Student: The target is odorant-binding protein 56e from mosquitoes (Culicidae): MNRLQVALFLTVFVLAHVQADEASDKEQAKEQAKQMLRSMTQKCKEAEGASDDDVEAMIDDVMPESQVQKCFHSCVQQQFGVSDGQKFLQQGFLEIMMMAVGNDEQQQGHAKEVAEECDGVANEDRCQLAVDIMTCVKQGMEKRGMKVDR

The starting minibinder is: GLREIAEEILRRLGIDIPPPFINFPIFSLRLVERAGSEEAERRFRRMMKFMARTMARQYGEEEEEPYEEFFEELYRAFRRLRR

Predicted structure:
Amino acid sequence: MNRLQVALFLTVFVLAHVQADEASDKEQAKEQAKQMLRSMTQKCKEAEGASDDDVEAMIDDVMPESQVQKCFHSCVQQQFGVSDGQKFLQQGFLEIMMMAVGNDEQQQGHAKEVAEECDGVANEDRCQLAVDIMTCVKQGMEKRGMKVDR
Amino acid sequence: GLREIAEEILRRLGIDIPPPFINFPIFSLRLVERAGSEEAERRFRRMMKFMARTMARQYGEEEEEPYEEFFEELYRAFRRLRR
């Protein structure tokens, strides 16, 4: 989840990069993407009682461990359309991934395969659901050698 | 400048947007312009639609159209200023 969100915004900036002499723009784009993620998740932070450190851990792709961290991730997944609080939603996941991979047909195919493999991931505990989704997607992407620029 | 134009658009549309949602598109538009490619523009448009949808959900709005119109007007203003 976190890697998908960061990759999504960084992909727009990376694709807008023209040449190697734009290295400072790439770093600036990463910072702008992080500030955007903080803003997009502010309501979830408030609703779930998450700390600033919990938000930064999500941005840094740290797996949630505490109950509050798990619930924060669940709220974010729902806000982005990846989950409805009960199960993984393929369409929302694919919308994010297609922005990240663009016109690369091989990566598009990989994203669809990951979505199909994680179809059916569900949990009555909405907060544990977030972990289940992150675990499934991460494993599916790793099996295919999919890289998301960090 | 473009930030002042963004604020006027927000007033006219009757919506309120936190500064990062204004700053990010402005910065992104300059990078898209430098890339000069249809692919970069398509990805920007997809991103803006995703942002508009997310903002509507976050602020309890039933429709995302005002946020989409904000981004479209900002894009048009940016292009006019570049000329």

Tutor: All structures and outcomes here are computed predictions, unverified by measurement.

Student: The first design changes binder Leu31 to Phe, Arg34 to Glu and Glu39 to Ala. In helix 2, Leu31 rests on target Ala16 and Arg34 forms a salt bridge with target Asp25; in helix 3, Glu39 grazes target Gly102 and Asn103. What happens?

Tutor: It ties in silico with its parent, the best design so far, so the parent stays. Phe31 meets target His17, Ala20 and Asp25, while Ala39 hardly engages. Glu34 puts a like charge beside Asp25, but a new salt bridge from binder Arg30 may compensate.

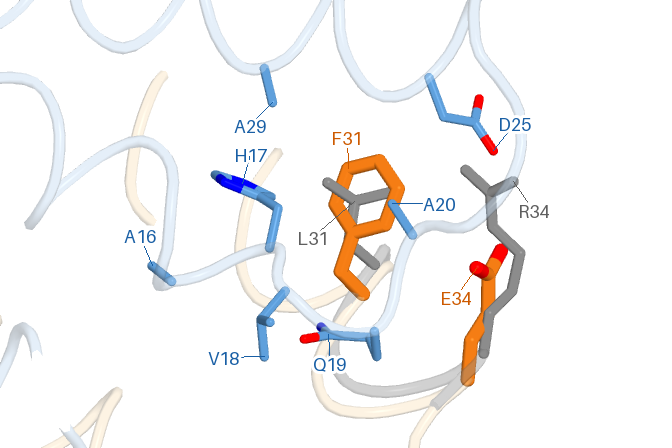
Binder Leu31 to Phe and Arg34 to Glu near target Ala16, His17 and Asp25, with old side chains gray, new ones orange and target residues blue. Only one of the repeated predictions is pictured each time, with dashes for its possible hydrogen bonds; the description keeps to bonds found in a majority of the models.

Student: What about Leu31 to Ser with Ala40 to Arg? Binder Ala40, in helix 3, only brushes target Leu15.

Tutor: Predicted binding is about the same, and neither is kept. Ser31 has no steady partner, while Arg40 hydrogen-bonds to the backbone of target His17 and lies against Gln19. Loss and gain may cancel.

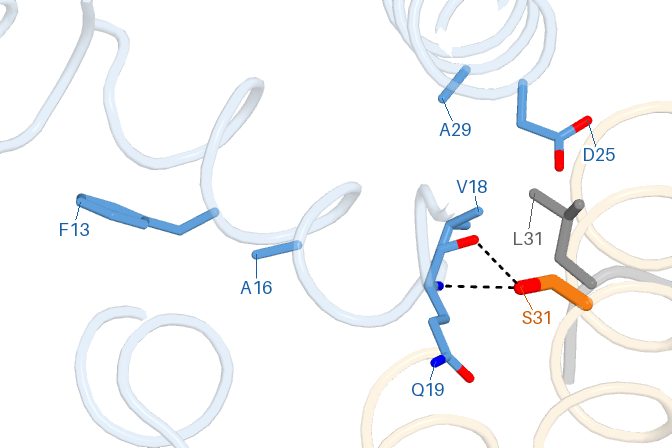
Binder Leu31 to Ser near target Ala16 and Asp25.

Student: Next come Ala40 to Leu, Phe50 to Tyr and Gln58 to Phe, all in helix 3. Phe50 sits among target Leu8, Met40, Phe80, Ile96 and Met99. Gln58 touches target Met40 and Lys43 and hydrogen-bonds to the Ser39 backbone.

Tutor: This design is strongly disfavored by the calculation. It has no reliable placement on the target, so there are no contacts to interpret. A hydroxyl may suit that greasy patch poorly, but any of the replacements could be responsible.

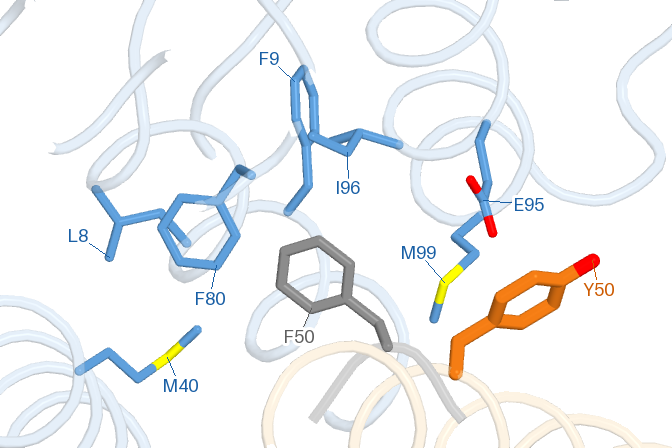
Binder Phe50 to Tyr among target Met40, Phe80, Ile96 and Met99.

Student: And Arg43 to Ile with Arg46 to Tyr? These helix 3 arginines lean on target Leu15 and Met99, respectively.

Tutor: The pair underperforms in silico and is dropped. The bound arrangement is again too uncertain to show why.

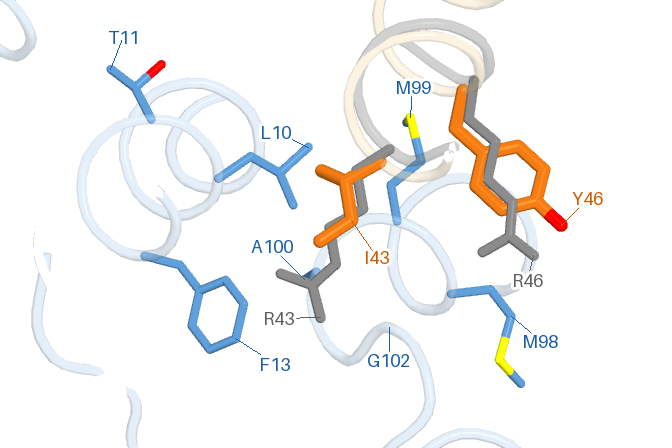
Binder Arg43 to Ile and Arg46 to Tyr near target Phe13 and Met99.

Student: Suppose the only replacement is Arg34 to Lys, at the salt bridge with target Asp25.

Tutor: That design is predicted to bind more tightly and becomes the parent. Lys34 keeps the bridge. Elsewhere, binder Phe27 reaches target His17, binder Met51 reaches target Phe13, and binder Arg43 hydrogen-bonds to the target's Leu15 backbone. The shorter positive side chain may let the surfaces settle together better.

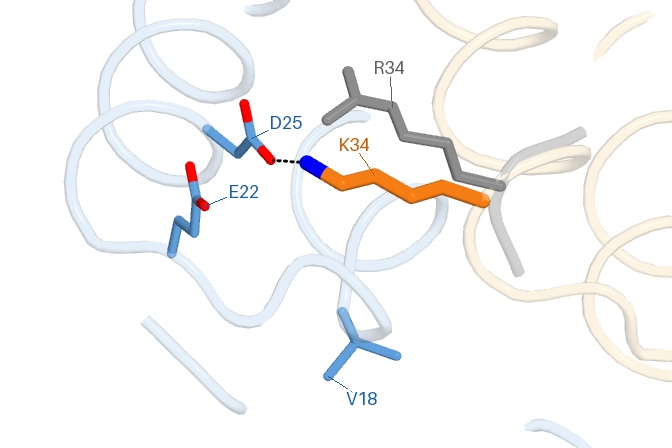
Binder Arg34 to Lys beside target Glu22 and Asp25.

Student: How about Thr54 to Val and Gln58 to Met in helix 3? Thr54 contacts target Met40 and Phe80. Gln58 lies on target Met40 and Lys43, with hydrogen bonds involving Ser39, Lys43 and Gln79.

Tutor: The calculation favors them, and both carry forward. Val54 keeps the same partners, and Met58 lies along target Met40, Lys43 and Gln79 without those hydrogen bonds. Nonpolar side chains plausibly suit the surface around Met40, although neither replacement can take the credit alone.

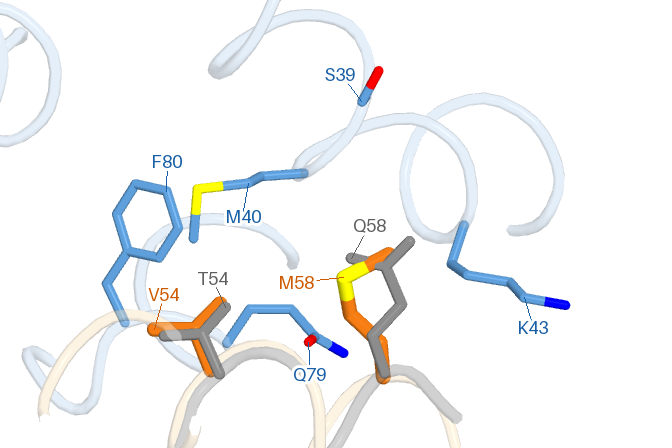
Binder Thr54 to Val and Gln58 to Met near target Met40, Lys43, Gln79 and Phe80.

Student: Now Arg3 to Ser, Phe21 to Leu and Arg46 to Lys. Arg3, in helix 1, has no lasting target contact. Phe21, in helix 2, covers target Met36, Ser39 and Met40, and Arg46 touches target Met99.

Tutor: This design outperforms the parent in silico and replaces it. Ser3 stays out of contact, Leu21 keeps the ring's partners, and Lys46 only skims Met99. Binder Phe50 adds contact with target Glu95. An aromatic ring seems unnecessary at position 21, but the contacts do not clearly explain the gain.

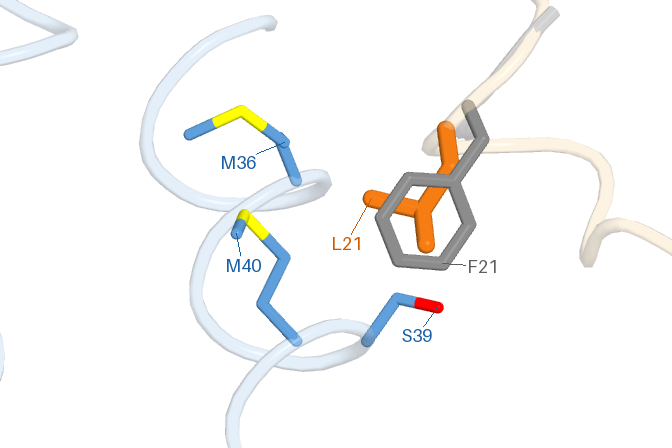
Binder Phe21 to Leu against target Met36, Ser39 and Met40.

Student: What follows from Ala40 to Gly with Arg53 to Glu? Ala40 now grazes target Gln19, and Arg53, also in helix 3, forms a salt bridge with target Glu95.

Tutor: The design is predicted to bind more weakly, so the parent stands. Gly40 still grazes Gln19, while Glu53 sets a negative charge next to Glu95. Repulsion is a likely cause, though glycine may also loosen the helix.

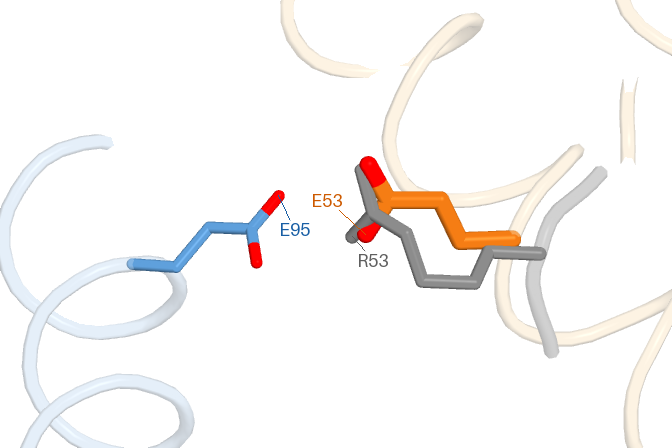
Binder Arg53 to Glu beside target Glu95.

Student: Take Leu21 to Val with Arg53 to Lys. Leu21 touches target Met36, Ser39 and Met40, and Arg53 has its bridge to target Glu95.

Tutor: Favored by the calculation, this becomes the parent. Lys53 preserves the bridge, and Val21 touches only Met36. Binder Phe24, Phe44 and Met47 gain contacts with target Leu15, His17 and Val14, respectively. The smaller side chains may together allow a closer fit along that stretch.

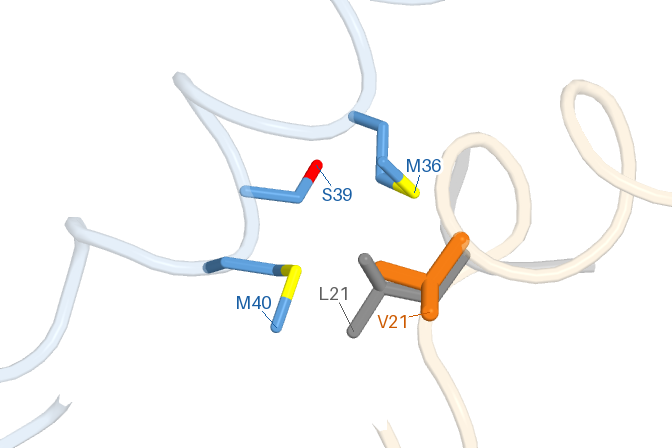
Binder Leu21 to Val near target Met36, Ser39 and Met40.

Student: What does Arg57 to Gln do? This helix 3 arginine lies against target Gln79 and hydrogen-bonds to its backbone.

Tutor: It underperforms in silico, so arginine stays. Gln57 still touches Gln79 but loses the hydrogen bond, and binder Ser28 and Phe44 lose packing against target His17. Arginine's reach probably matters for finding that backbone.

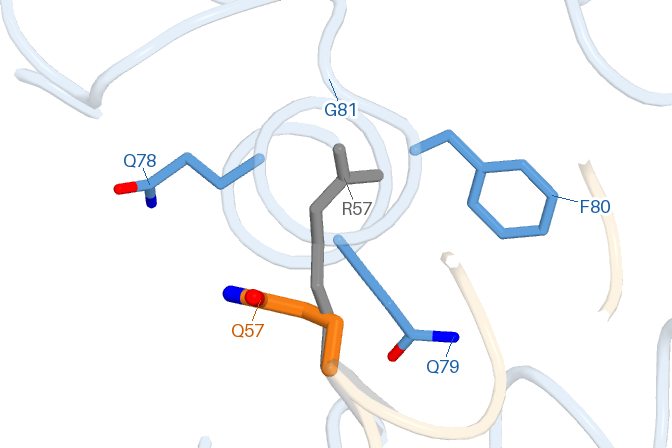
Binder Arg57 to Gln near target Gln79 and Phe80.

Student: And Ser37 to Ala? It sits in a binder loop and only brushes target Gln19.

Tutor: The design is predicted to bind much more weakly and is set aside. Ala37 makes no stable contact, binder Phe24 loses target Leu15 and His17, and binder Ser28 loses its hydrogen bond to His17. Serine's hydroxyl may support a loop shape that positions the helices, since its own target contact hardly explains so large an effect.

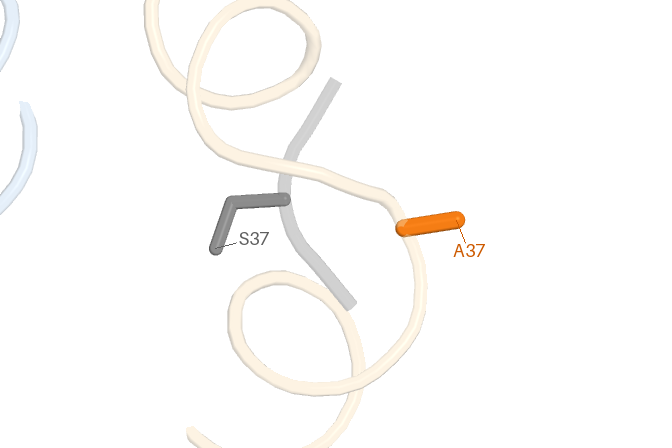
Binder Ser37 to Ala, with the old binder laid onto the new pose and no target residue close enough to draw.

Student: Another design pairs Gly1 to Ser with Met47 to Val. Gly1 has no steady target partner, while Met47, in helix 3, rests on target Phe13 and Val14.

Tutor: The calculation disfavors it, and neither is kept. Ser1 remains unengaged, and Val47 meets target Val12 and Met99 instead. Binder Phe24 and Arg43 lose contacts along target Leu15 to His17. Position 47 is the likelier cause, though this pair cannot establish that.

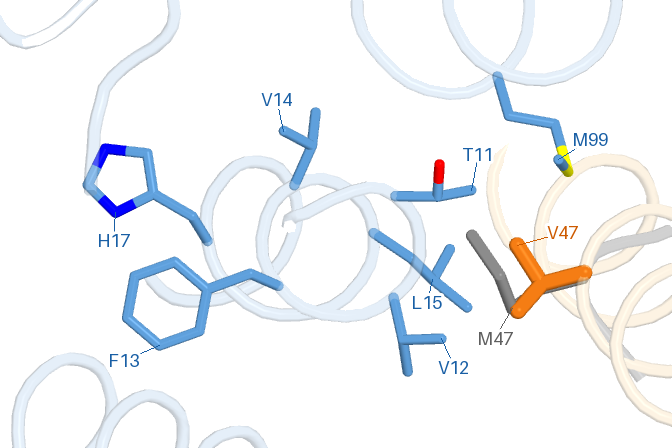
Binder Met47 to Val near target Val12, Phe13, Val14 and Met99.

Student: What about Leu31 to Tyr with Phe50 to Tyr? Leu31 now touches target Asp25, and Phe50 sits among target Phe13, Phe80, Glu95, Ile96 and Met99.

Tutor: This one underperforms in silico, leaving the parent in place. Tyr31 touches target Val18 and hydrogen-bonds to Asp25. Tyr50 hydrogen-bonds to the target's Phe80 backbone but loses Phe13. Binder Phe24 and Ser28 also lose contacts with target His17. The added hydrogen bonds may not repay the lost packing and the cost of taking hydroxyls out of water.

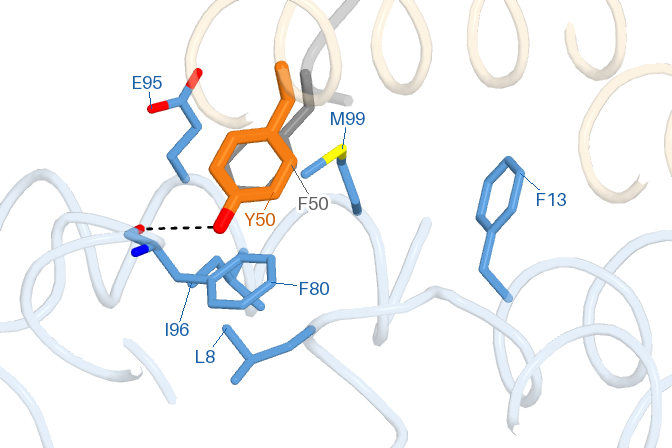
Binder Phe50 to Tyr among target Phe13, Phe80, Ile96 and Met99.

Student: Consider Ser28 to Gln, Ser37 to His and Val54 to Ser. Ser28, in helix 2, hydrogen-bonds to target His17, Ser37 grazes target Gln19, and Val54 contacts target Met40, Gln79 and Phe80.

Tutor: Weaker binding is predicted, so none carries forward. Binder Gln28 keeps the His17 bond, His37 finds no steady partner, and Ser54 retains only Phe80. Reduced nonpolar packing at position 54 could be responsible, as could disturbing the loop at 37.

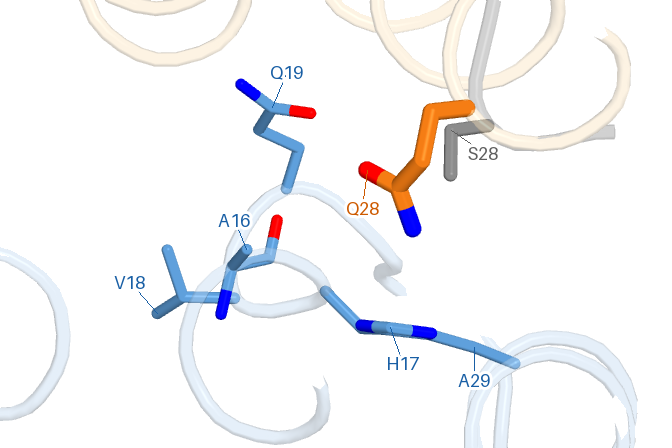
Binder Ser28 to Gln near target Ala16, His17 and Val18.

Student: How does Met47 to Val fare alone, given methionine's contacts with target Phe13 and Val14?

Tutor: It is disfavored by the calculation even with Gly1 intact, so Met47 stays. Here Val47 touches target Leu15 and Met99, and binder Arg43 again loses its bond to the target's Ala16 backbone. Both Val47 designs give up this position's contacts with Phe13 and Val14, suggesting that a short, branched side chain cannot match methionine's flexible reach.

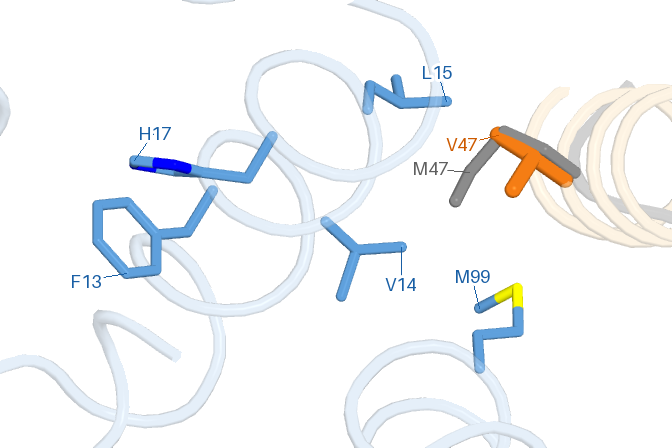
Binder Met47 to Val near target Phe13, Val14, Leu15 and Met99.

Student: And Arg43 to Tyr? Binder Arg43 lies on target His17 and hydrogen-bonds to the backbones of target Ala16 and Met99.

Tutor: That design is predicted to bind more weakly and is not kept. Tyr43 contacts target Phe13, His17, Gly102 and Asn103, hydrogen-bonding to Asn103. However, arginine's backbone bonds disappear, and binder Phe24 and Ser28 lose contacts with His17. Arginine may tie two parts of the target together in a way tyrosine cannot.

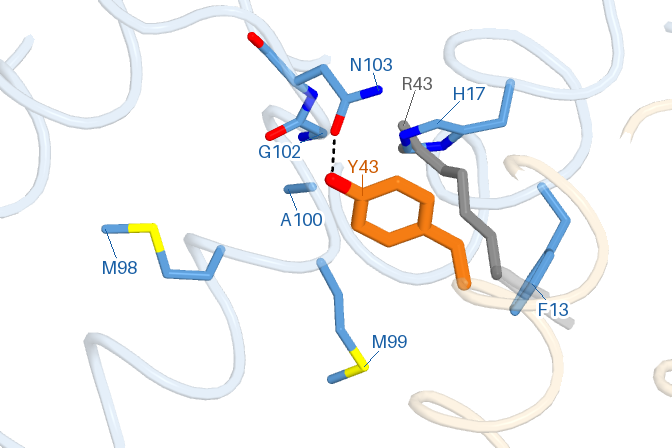
Binder Arg43 to Tyr near target Phe13, His17, Met99 and Asn103.

Student: Which design is best overall?

Tutor: The one carrying Arg3 to Ser, Phe21 to Val, Arg34 to Lys, Arg46 to Lys, Arg53 to Lys, Thr54 to Val and Gln58 to Met. It is predicted to bind far more tightly than the start, with a confidently modelled interface.

Its sequence is: GLSEIAEEILRRLGIDIPPPVINFPIFSLRLVEKAGSEEAERRFRKMMKFMAKVMARMYGEEEEEPYEEFFEELYRAFRRLRR

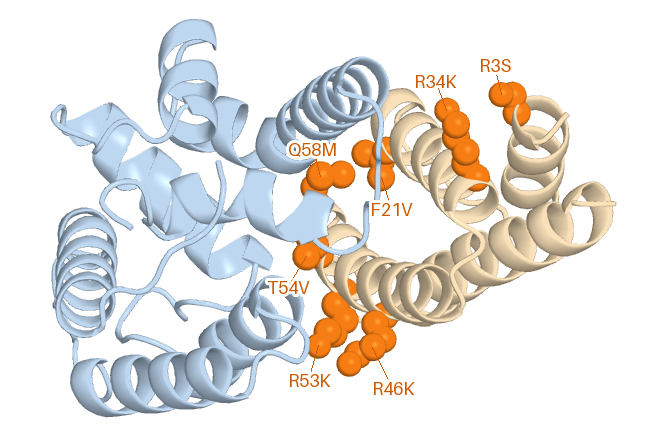
The whole final complex, with the target pale blue, the binder pale orange and side chains that differ from the start as orange spheres.

Student: What does this target want from a binder?

Tutor: The predictions favor a nonpolar core on helices 2 and 3. Aromatic Phe24 and Phe27 cover the target helix from Gln28 to Met36, and Phe50 fills the patch around target Phe13, Phe80, Ile96 and Met99. Flexible Met47 reaches target Phe13 and Val14, while Met51, Val54 and Met58 surround target Met40. A small nonpolar residue suffices at binder position 21.

Around that core, they favor positive side chains: Lys34 facing target Glu22 and Asp25, Lys53 facing target Glu95, and arginines at binder positions 43 and 57 reaching the target backbone. They also favor keeping Ser37 in the binder loop, along with the contacts that binder Phe24, Ser28 and Phe44 make around target His17.

The calculation argues against valine at binder position 47 and, less certainly because other replacements accompany them, against an acid at 53, tyrosine at 50 or serine at 54. New hydrogen bonds appear to be a poor trade when existing packing is lost.